The target is the bacterial NUDIX hydrolase YfcD: MDEIVGIVDEHNRVVGAVPRSEMRAKRLAHRSTYILVFNSQGQLYVQKRTPTKDVFPGYYDLATGGVVLAGESYERGAARELEEELGIRDVALTKLFEFYFEDEHNHVWGGVFTCVYDGELRLQEEEVESVILLTPDDTLRHAQTAPYTPDGLYVLRRYLGQVA

The starting antibody Fv, numbered sequentially along each chain (H: heavy, L: light, no prefix for the target): VH: QVQLVQSGAEVKKPGASVKVSCKASGYNLTHDIINWVRQAPGQGLEWMGEIYLAKGAIYYDEKFQGRVTMTRDTSISTAYMELSRLRSDDTAVYYCARSLILLLDGLDYWGQGTTVTVSS VL: DIQMTQSPSFLSASVGDRVTITCRASQSVRDWLAWYQQKPEKAPKRLIYKATNLDSGVPSRFSGSGSGTEFTLTISSLQPEDFATYYCQQYGGLTFTFGQGTKLEIK

Here is the predicted structure of the unmutated complex.
């Protein structure tokens, strides 16, 4: 099923909606969410992507999230992704900052959030193999020897500057 | 070790654009962030923005939003900074400098600088 | 933005002197602060990272101290080659900001 996603201009203003496959094929600029999920002890929920993912299979992913759908705010997209991937509902989301990235496949305006959650997870088995809890500092140390998604690393680095 | 080599000096007229390159031996596509810093004659250092080479993630200082574009071509280990709608007060030496995403160590290696002169 | 204020802006001292340059941040940057030396017509060179760590190849007469909002670069015995401009820089916030610089001249 081909989701309808929002597309944006060079200033992150929503200018249209297209099927996800068209957004990918034409490399249209769009929005994505990045959620840093902490427990009340300050440990980050770090996912391990399943080996079956098309992009970065088996990598660690320190930020939950995905593409913002047509008609959806960053906030609604973040809440939806938390529930879909981790089974997390009814948490307060705090938006921290936005960042832009592009590579040969993507043009993306990322919205970065944090939340605090101490409950049980319900993992989306097709996407998430496992979750480990690491402090931000231990996450950076772990990333020196284990593969992490590059956008997740960038998000964590910018986050650490903000919470000093 | 890491060496950053920048393109040569440029003389431009007001209203033009300039694109400065920064070629590295030893770029680490997973870890390297290239920062751009300028210095007007007799003045201090001014951070302009950054680009993370692995993802092309960018962040610009508000002062340069709308006039600066930072890009990279990983196939030739090169980062670029383009500044448009040049004014005489954009006359400066422009540096590229590296930081590492996993280490919060500041700017460990600097290019030699590129002098851009904007005059009518 | 996190503003960085260096003190003094200009310092005249003799060879052998102990000199101290202070950098103050408008809000905490923890220990994410670096010091750079810049000689005329040259690129800056990193001296100190993470407030206190001496970069390799930097003489041991240089030291850094401080955390949070107050930071100090110290040269314990000034040498003729230490004539330069010194900058602090925070790298913890969304933007990186430099202090305005301290020009160190030989008396």
């Amino acid at each position: 099923m081909d989701e309808i996603v929002g597309i944006v201009d060079e200033h992150n203003r929503v200018v249209g909606a297209v099927p996800r496959s068209e957004m990918r094929a034409k490399r249209l600029a769009h929005r994505s969410t990045y959620i840093l999920v902490f427990n009340s002890q300050g440990q980050l929920y770090v996912q391990k992507r399943t080996p079956t993912k098309d992009v970065f299979p088996g990598y660690y992913d320190l930020a939950t999230g995905g593409v913002v759908l047509a008609g959806e705010s960053y906030e609604r997209g973040a809440a939806r992704e938390l529930e879909e991937e981790l089974g997390i509902r009814d948490v307060a989301l705090t938006k921290l900052f936005e960042f832009y990235f592009e590579d040969e496949h993507n043009h993306v305006w990322g919205g970065v959030f944090t939340c605090v959650y101490d409950g049980e997870l319900r993992l989306q088995e097709e996407e998430v193999e496992s979750v480990i809890l690491l402090t931000p500092d231990d996450t950076l140390r772990h990333a020196q020897t284990a593969p992490y998604t590059p956008d997740g690393l960038y998000v964590l680095r910018r986050y650490l500057g903000q919470v000093a | 070790q890491v060496q950053l080599v920048q393109s040569g000096a440029e003389v431009k007229k007001p209203g033009a654009s300039v694109k400065v390159s920064c070629k590295a031996s030893g770029y680490n596509l997973t870890h390297d962030i290239i920062n751009w810093v300028r210095q007007a004659p007799g003045q201090g250092l001014e951070w302009m923005g950054e680009i993370y080479l692995a993802k092309g993630a960018i962040y610009y200082d508000e002062k340069f939003q709308g006039r600066v574009t930072m890009t990279r071509d990983t196939s030739i280990s090169t980062a670029y900074m383009e500044l448009s709608r040049l004014r005489s007060d954009d006359t400066a030496v422009y540096y590229c400098a590296r930081s590492l995403i996993l280490l919060l160590d500041g700017l460990d290696y600097w290019g030699q600088g590129t002098t851009v002169t904007v005059s009518s | 933005d996190i503003q960085m204020t260096q003190s003094p802006s200009f310092l005249s001292a003799s060879v052998g002197d102990r000199v101290t340059i202070t950098c103050r941040a408008s809000q905490s940057v923890r220990d994410w602060l670096a010091w750079y030396q810049q000689k005329p017509e040259k690129a800056p060179k990193r001296l100190i990272y993470k407030a206190t760590n001496l970069d390799s190849g930097v003489p041991s007469r240089f030291s850094g101290s401080g955390s949070g909002t107050e930071f100090t670069l110290t040269i314990s015995s000034l040498q003729p080659e230490d004539f330069a401009t010194y900058y602090c820089q925070q790298y913890g916030g969304l933007t990186f900001t430099f202090g305005q610089g301290t020009k160190l001249e030989i008396k």

All structures and shifts in binding described here come from computation, not measurement.

Problem: What do H:Y52L, H:I101Y and H:L104F do to the starting design, the first reference?

Solution: Predicted binding is greatly reduced. In the reference, H:Tyr52 rests against Pro150 and Tyr154 of a target helix, H:Ile101 meets Leu153, Tyr154 and Arg157, and H:Leu104 grazes Arg157. The variant cannot be placed reliably. Removing one ring and adding others may spoil the fit around this helix.

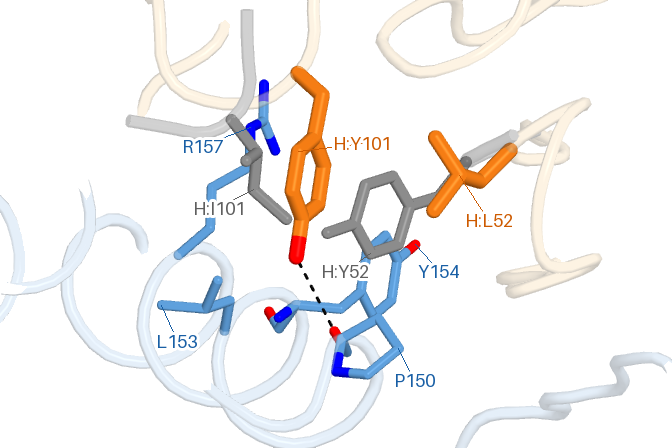
H:I101Y and H:Y52L near Pro150, Leu153, Tyr154 and Arg157, with old side chains gray, new ones orange and target residues blue. Each close-up shows one of several predicted models, with close polar atoms joined by dashes; the text counts only contacts that most of the models share.

Problem: How does H:I101T fare with L:L94D?

Solution: The calculation strongly disfavors the pair and finds no dependable binding arrangement. Threonine offers the helix less nonpolar surface than H:Ile101. Aspartate puts a charge where L:Leu94 lies against Gln162 while its backbone hydrogen-bonds to Arg158. Either loss of hydrophobic character could be responsible.

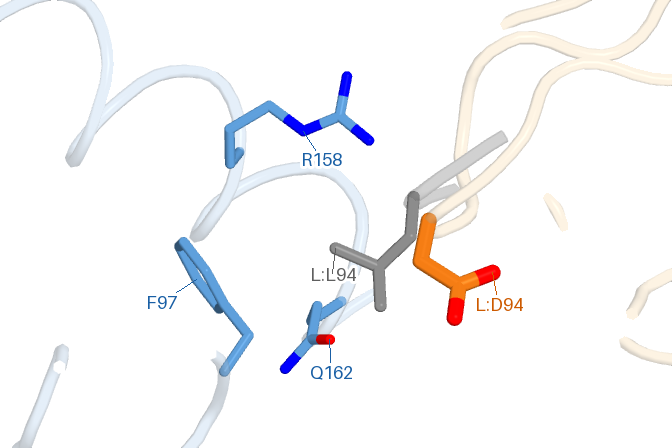
L:L94D laid onto the reference pose, near Phe97, Arg158 and Gln162.

Problem: What follows from H:Y52V and H:I58L?

Solution: This variant comes out far behind in the prediction. H:Leu58 preserves the packing and backbone hydrogen bond with Tyr100. H:Val52 still reaches Tyr154 but loses Pro150, and the salt bridge from H:Lys55 to Asp103 disappears. Valine may be too short to replace the ring, though neither change is isolated.

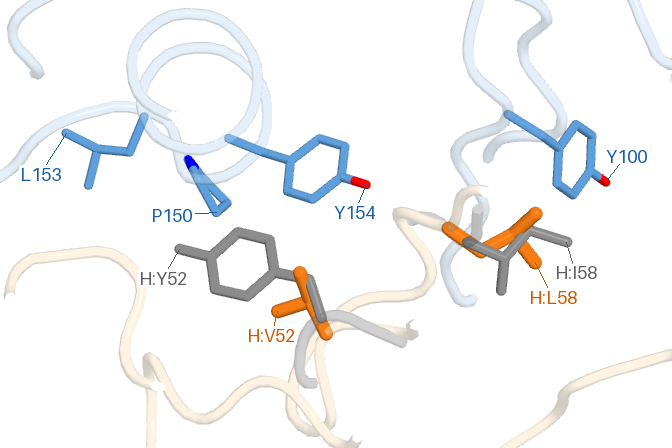
H:I58L and H:Y52V with Tyr100, Pro150 and Tyr154.

Problem: What if H:I33R accompanies H:Y52W?

Solution: The combination is predicted to be very damaging. H:Ile33 has no consistent target contact in the reference, whereas H:Tyr52 sits against the helix. The variant has no trustworthy placement. Tryptophan might crowd Pro150 and Tyr154, or the added positive charge might repel Arg157 and Arg158.

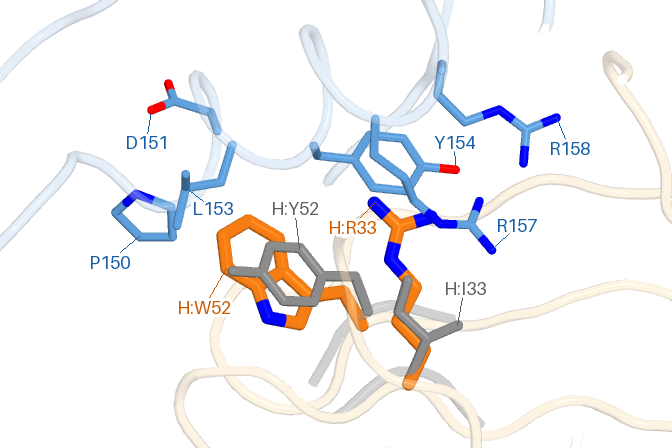
H:Y52W and H:I33R laid onto the reference pose, near Pro150, Tyr154, Arg157 and Arg158.

Problem: What is the effect of H:Y52F with H:L102S?

Solution: They are predicted to weaken binding severely, leaving the complex poorly defined. Phenylalanine removes only the hydroxyl of H:Tyr52, while serine removes the nonpolar bulk that H:Leu102 sets against Ala143, Gln144 and Leu153. The latter is the larger chemical change, but either could matter.

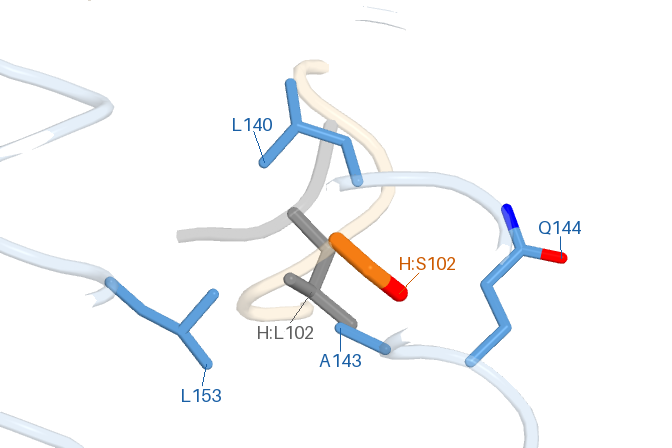
H:L102S beside Leu140, Ala143, Gln144 and Leu153.

Problem: What does L:R30S do alone?

Solution: Predicted binding is sharply reduced. Serine touches the target's terminal Ala164, as arginine does. Elsewhere, L:Gly93 gains a backbone hydrogen bond with Gly161 and H:Lys55 loses contact with Pro150. These small differences do not explain so large a drop.

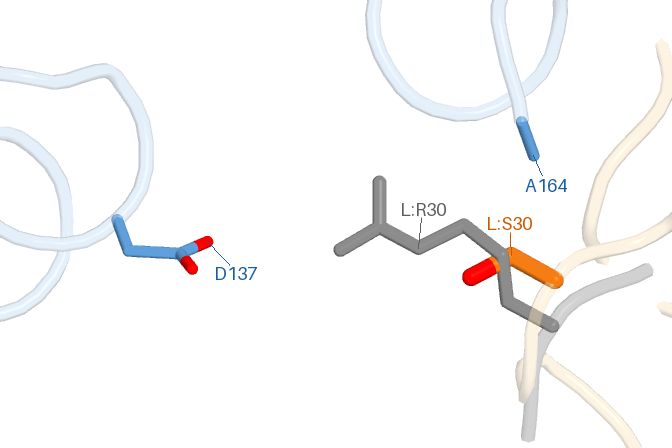
L:R30S with Asp137 and Ala164.

Problem: How do L:W32Y and L:G93M compare with the reference?

Solution: They fall far behind in the prediction. The binder shifts, L:Tyr32 lacks the tryptophan's contact with Leu160, and L:Phe96 leaves Arg157. L:Gly93 skims Arg158 and Gly161, and its replacement only brushes Gly161 and Ala164, so the extra bulk seems to offer little in return.

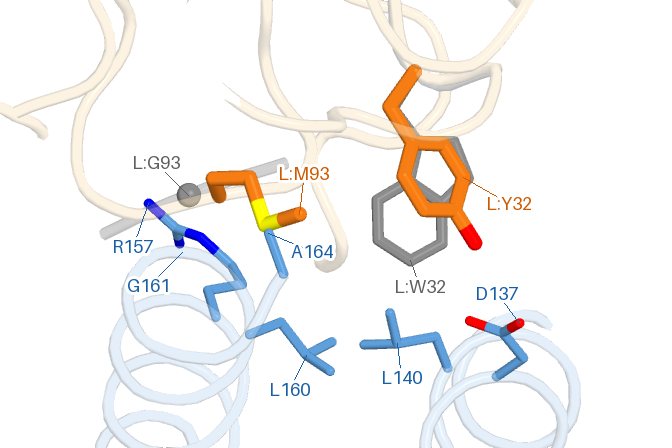
L:G93M and L:W32Y near Leu160, Gly161 and Ala164, with the reference binder laid onto the new pose.

Problem: What happens with L:G93L by itself?

Solution: It is heavily disfavored by the calculation, and no reliable complex emerges. Glycine makes only glancing contact here, so its value may lie in the loop's shape or the room it leaves. A bulky hydrophobic side chain could disturb either.

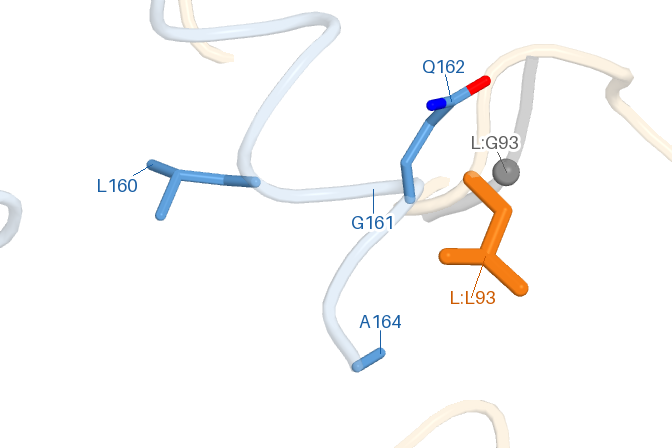
L:G93L laid onto the reference pose, near Leu160, Gly161 and Gln162.

Problem: What comes of combining L:S28I, L:G93N and L:L94Y?

Solution: Binding is predicted to weaken greatly. L:Ile28 makes fuller contact with Ala164, L:Asn93 grazes Arg158, and L:Tyr94 lies against Tyr154 and Arg158 instead of Gln162. The binder also moves, breaking the H:Glu50 salt bridge to Arg158 and parting H:Tyr52 from Tyr154. The new contacts apparently displace more useful ones.

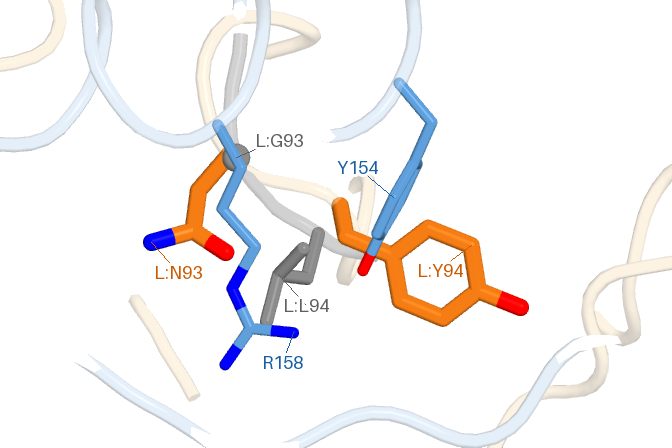
L:L94Y and L:G93N near Tyr154 and Arg158, with the reference binder laid onto the new pose.

Problem: How does the design respond to H:K55M?

Solution: Predicted binding is improved, and this variant becomes the reference. Methionine gives up the lysine's salt bridge to Asp103 but retains its contacts with Phe101, Pro150 and Asp151. L:Arg30 also gains a hydrogen bond to the Leu160 backbone. An uncharged side chain may be easier to bury against the rings of Phe101 and Pro150.

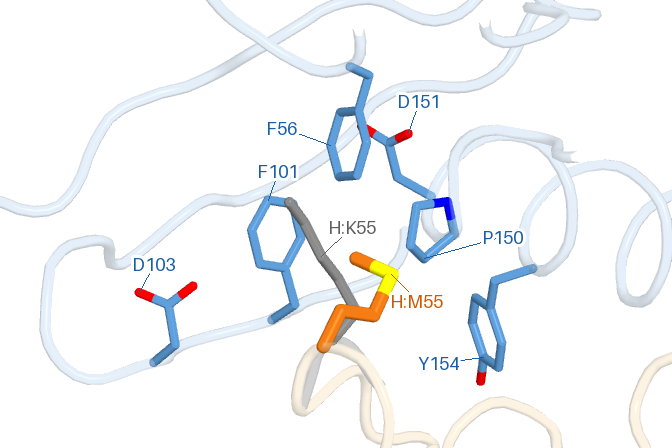
H:K55M among Phe101, Asp103, Pro150 and Asp151.

Problem: What does the charge reversal H:E50K do?

Solution: It is predicted to be highly damaging. In the reference, H:Glu50 hydrogen-bonds to Tyr154 and forms salt bridges with Arg157 and Arg158. With lysine, the binder has no convincing position, probably because attraction to these arginines turns into repulsion.

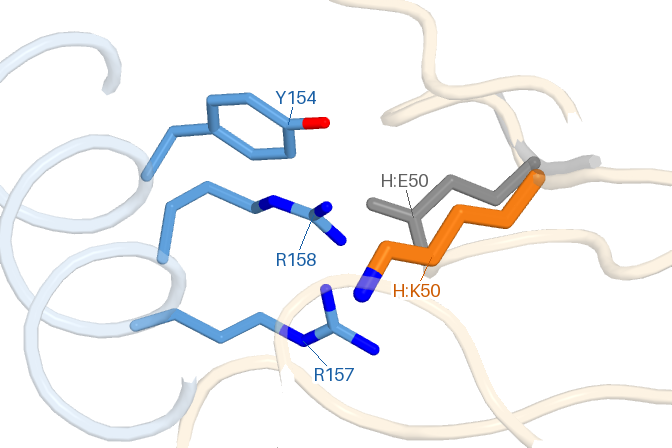
H:E50K laid onto the reference pose, beside Tyr154, Arg157 and Arg158.

Problem: Where do H:I33W, H:A57M and L:W32F leave the design?

Solution: It comes out far behind in the prediction. H:Trp33 meets Tyr154 rather than Arg157, H:Met57 trades Tyr154 for Phe101, Pro150 and Asp151, and L:Phe32 keeps Leu160 while adding Gly161. The binder shifts, losing the hydrogen bonds from H:Glu50 to Tyr154 and H:Ile58 to Tyr100. The larger heavy-chain residues may push it out of alignment.

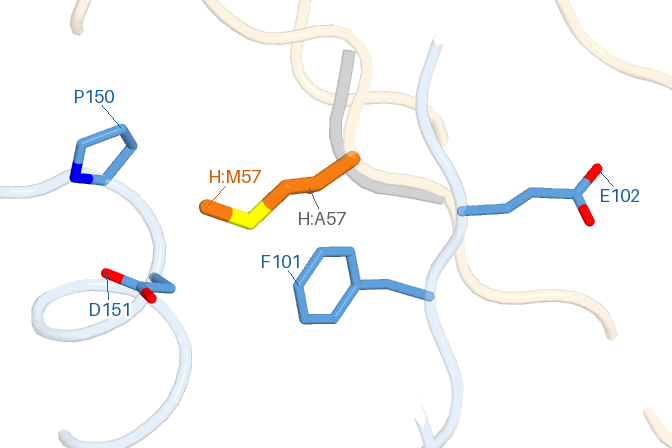
H:A57M near Phe101, Pro150 and Asp151, with the reference binder laid onto the new pose.

Problem: What about L:W32F paired with L:G93D?

Solution: Predicted binding is essentially unchanged, so the reference stays. The smaller ring only grazes Leu160, while L:Asp93 gains a backbone hydrogen bond with Gly161. Arg157 loses H:Glu50 and L:Phe96 but hydrogen-bonds to H:Ser99 and the backbones of H:Leu100 and H:Leu103. Gains and losses appear to cancel, and L:Gly93 is replaceable in this setting.

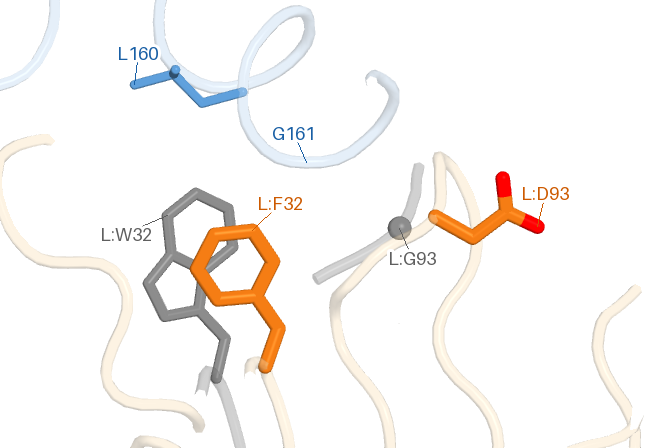
L:W32F and L:G93D beside Leu160 and Gly161.

Problem: What is the result of H:M55W?

Solution: The calculation strongly disfavors it. Tryptophan keeps the methionine's partners and adds Phe99 and Tyr154, while L:Arg30 loses its hydrogen bond to Leu160. The contacts alone do not account for the drop, though fitting a large rigid ring here may introduce strain.

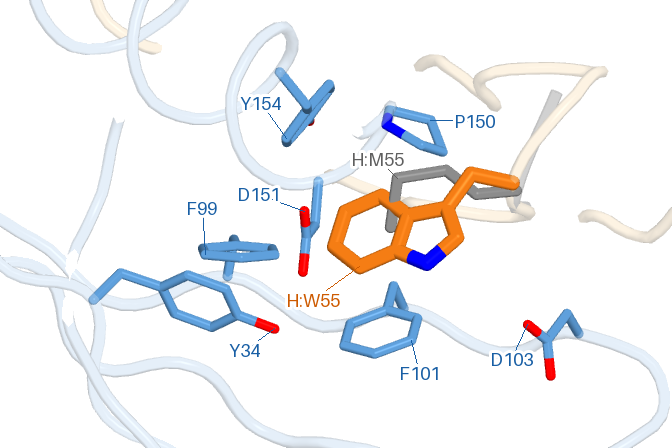
H:M55W among Phe99, Phe101, Pro150, Asp151 and Tyr154.

Problem: How do H:M55G, L:W32F and L:T95P perform together?

Solution: They are predicted to strengthen binding, and all pass into the new reference. H:Gly55 gives up most of the methionine's packing, but H:Ile58 now touches Glu102 and framework residue H:Arg72 hydrogen-bonds to that residue's backbone. Glycine may let the loop settle against the target strand. L:Phe32 covers Gly161 as well as Leu160, and H:Ser99 bonds to Arg157. L:Pro95 lacks the threonine's faint contact with Arg158, which also loses its salt bridge to H:Glu50, its contact with H:Tyr59 and its hydrogen bond to L:Leu94. No single change can take the credit.

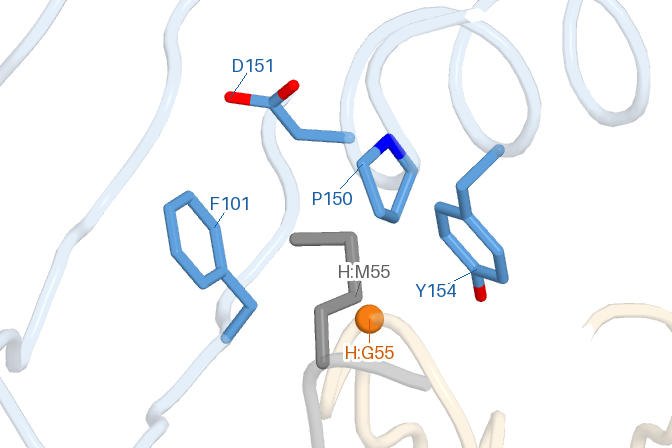
H:M55G beside Phe101, Pro150, Asp151 and Tyr154.

Problem: What happens with H:Y52M, H:L102F and L:L94A?

Solution: Predicted binding is much reduced. H:Met52 and H:Phe102 touch the same target residues as their predecessors, whereas L:Ala94 loses the leucine's contact with Arg158. That loss may contribute, and the heavy-chain replacements may fit less snugly despite keeping their partners.

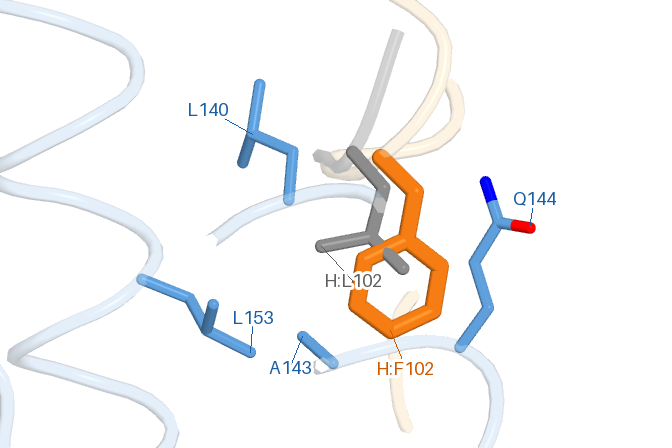
H:L102F with Leu140, Ala143, Gln144 and Leu153.

Problem: What do L:F32W and L:G92K do together?

Solution: The pair is favored by the calculation and is kept. The restored L:Trp32 covers Leu160 and Gly161, as phenylalanine does. Where L:Gly92 only skims Gly161 and Gln162, L:Lys92 rests against Gly161 and hydrogen-bonds to its backbone. H:Ala54 gains contact with Pro150, although H:Ser99 loses its bond to Arg157 and H:Leu104 leaves Leu160. A firmer hold on the helix end is a plausible reason, but the changes are not tested separately.

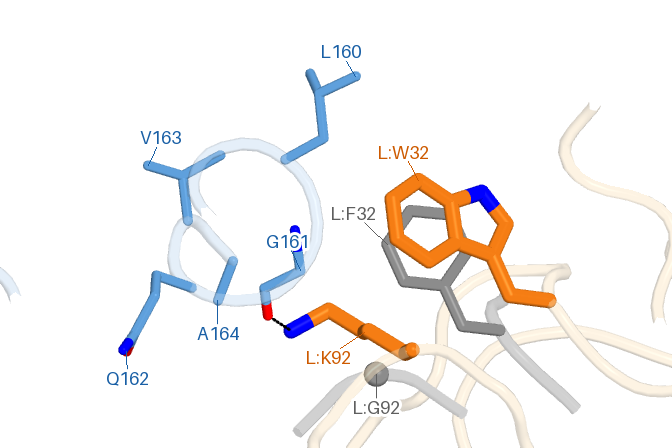
L:G92K and L:F32W near Leu160, Gly161 and Gln162.

This last variant is the best overall and far ahead of the start in predicted binding, differing from it by H:K55G, L:G92K and L:T95P: VH: QVQLVQSGAEVKKPGASVKVSCKASGYNLTHDIINWVRQAPGQGLEWMGEIYLAGGAIYYDEKFQGRVTMTRDTSISTAYMELSRLRSDDTAVYYCARSLILLLDGLDYWGQGTTVTVSS VL: DIQMTQSPSFLSASVGDRVTITCRASQSVRDWLAWYQQKPEKAPKRLIYKATNLDSGVPSRFSGSGSGTEFTLTISSLQPEDFATYYCQQYKGLPFTFGQGTKLEIK

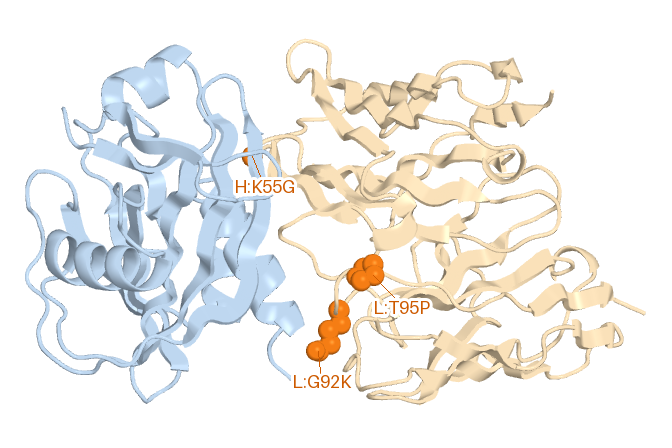
The final complex, with the target pale blue, the binder pale orange and side chains that differ from the start as orange spheres.

The predictions favor a binder that covers the target helix from Pro150 to Gly161 with well-fitted nonpolar and aromatic side chains. H:Tyr52 spans Pro150 and Tyr154, flanked by the small H:Ala54 and H:Ala57. Aliphatic H:Ile101 and H:Leu102 share Leu153, with the latter also reaching Ala143 and Gln144. H:Leu104 and L:Leu94 lie against Arg157 and Arg158 respectively, and tryptophan or phenylalanine at L:32 covers Leu160.

The favored polar contacts come from the acidic H:Glu50 at Tyr154 and from hydrogen bonds to the target's backbone: H:Ile58 with Tyr100, H:Gly56 and H:Arg72 with Glu102, and L:Lys92 with Gly161. At H:55, methionine is preferred to lysine, and glycine features in the best combination.

The calculations argue against lysine at H:50, tryptophan at H:55, serine at L:30 and leucine at L:93. Every variant replacing H:Tyr52, H:Ile101, H:Leu102 or L:Leu94 also falls far behind, though always alongside other changes. So does every variant that shifts the binder's pose, even when it gains new contacts.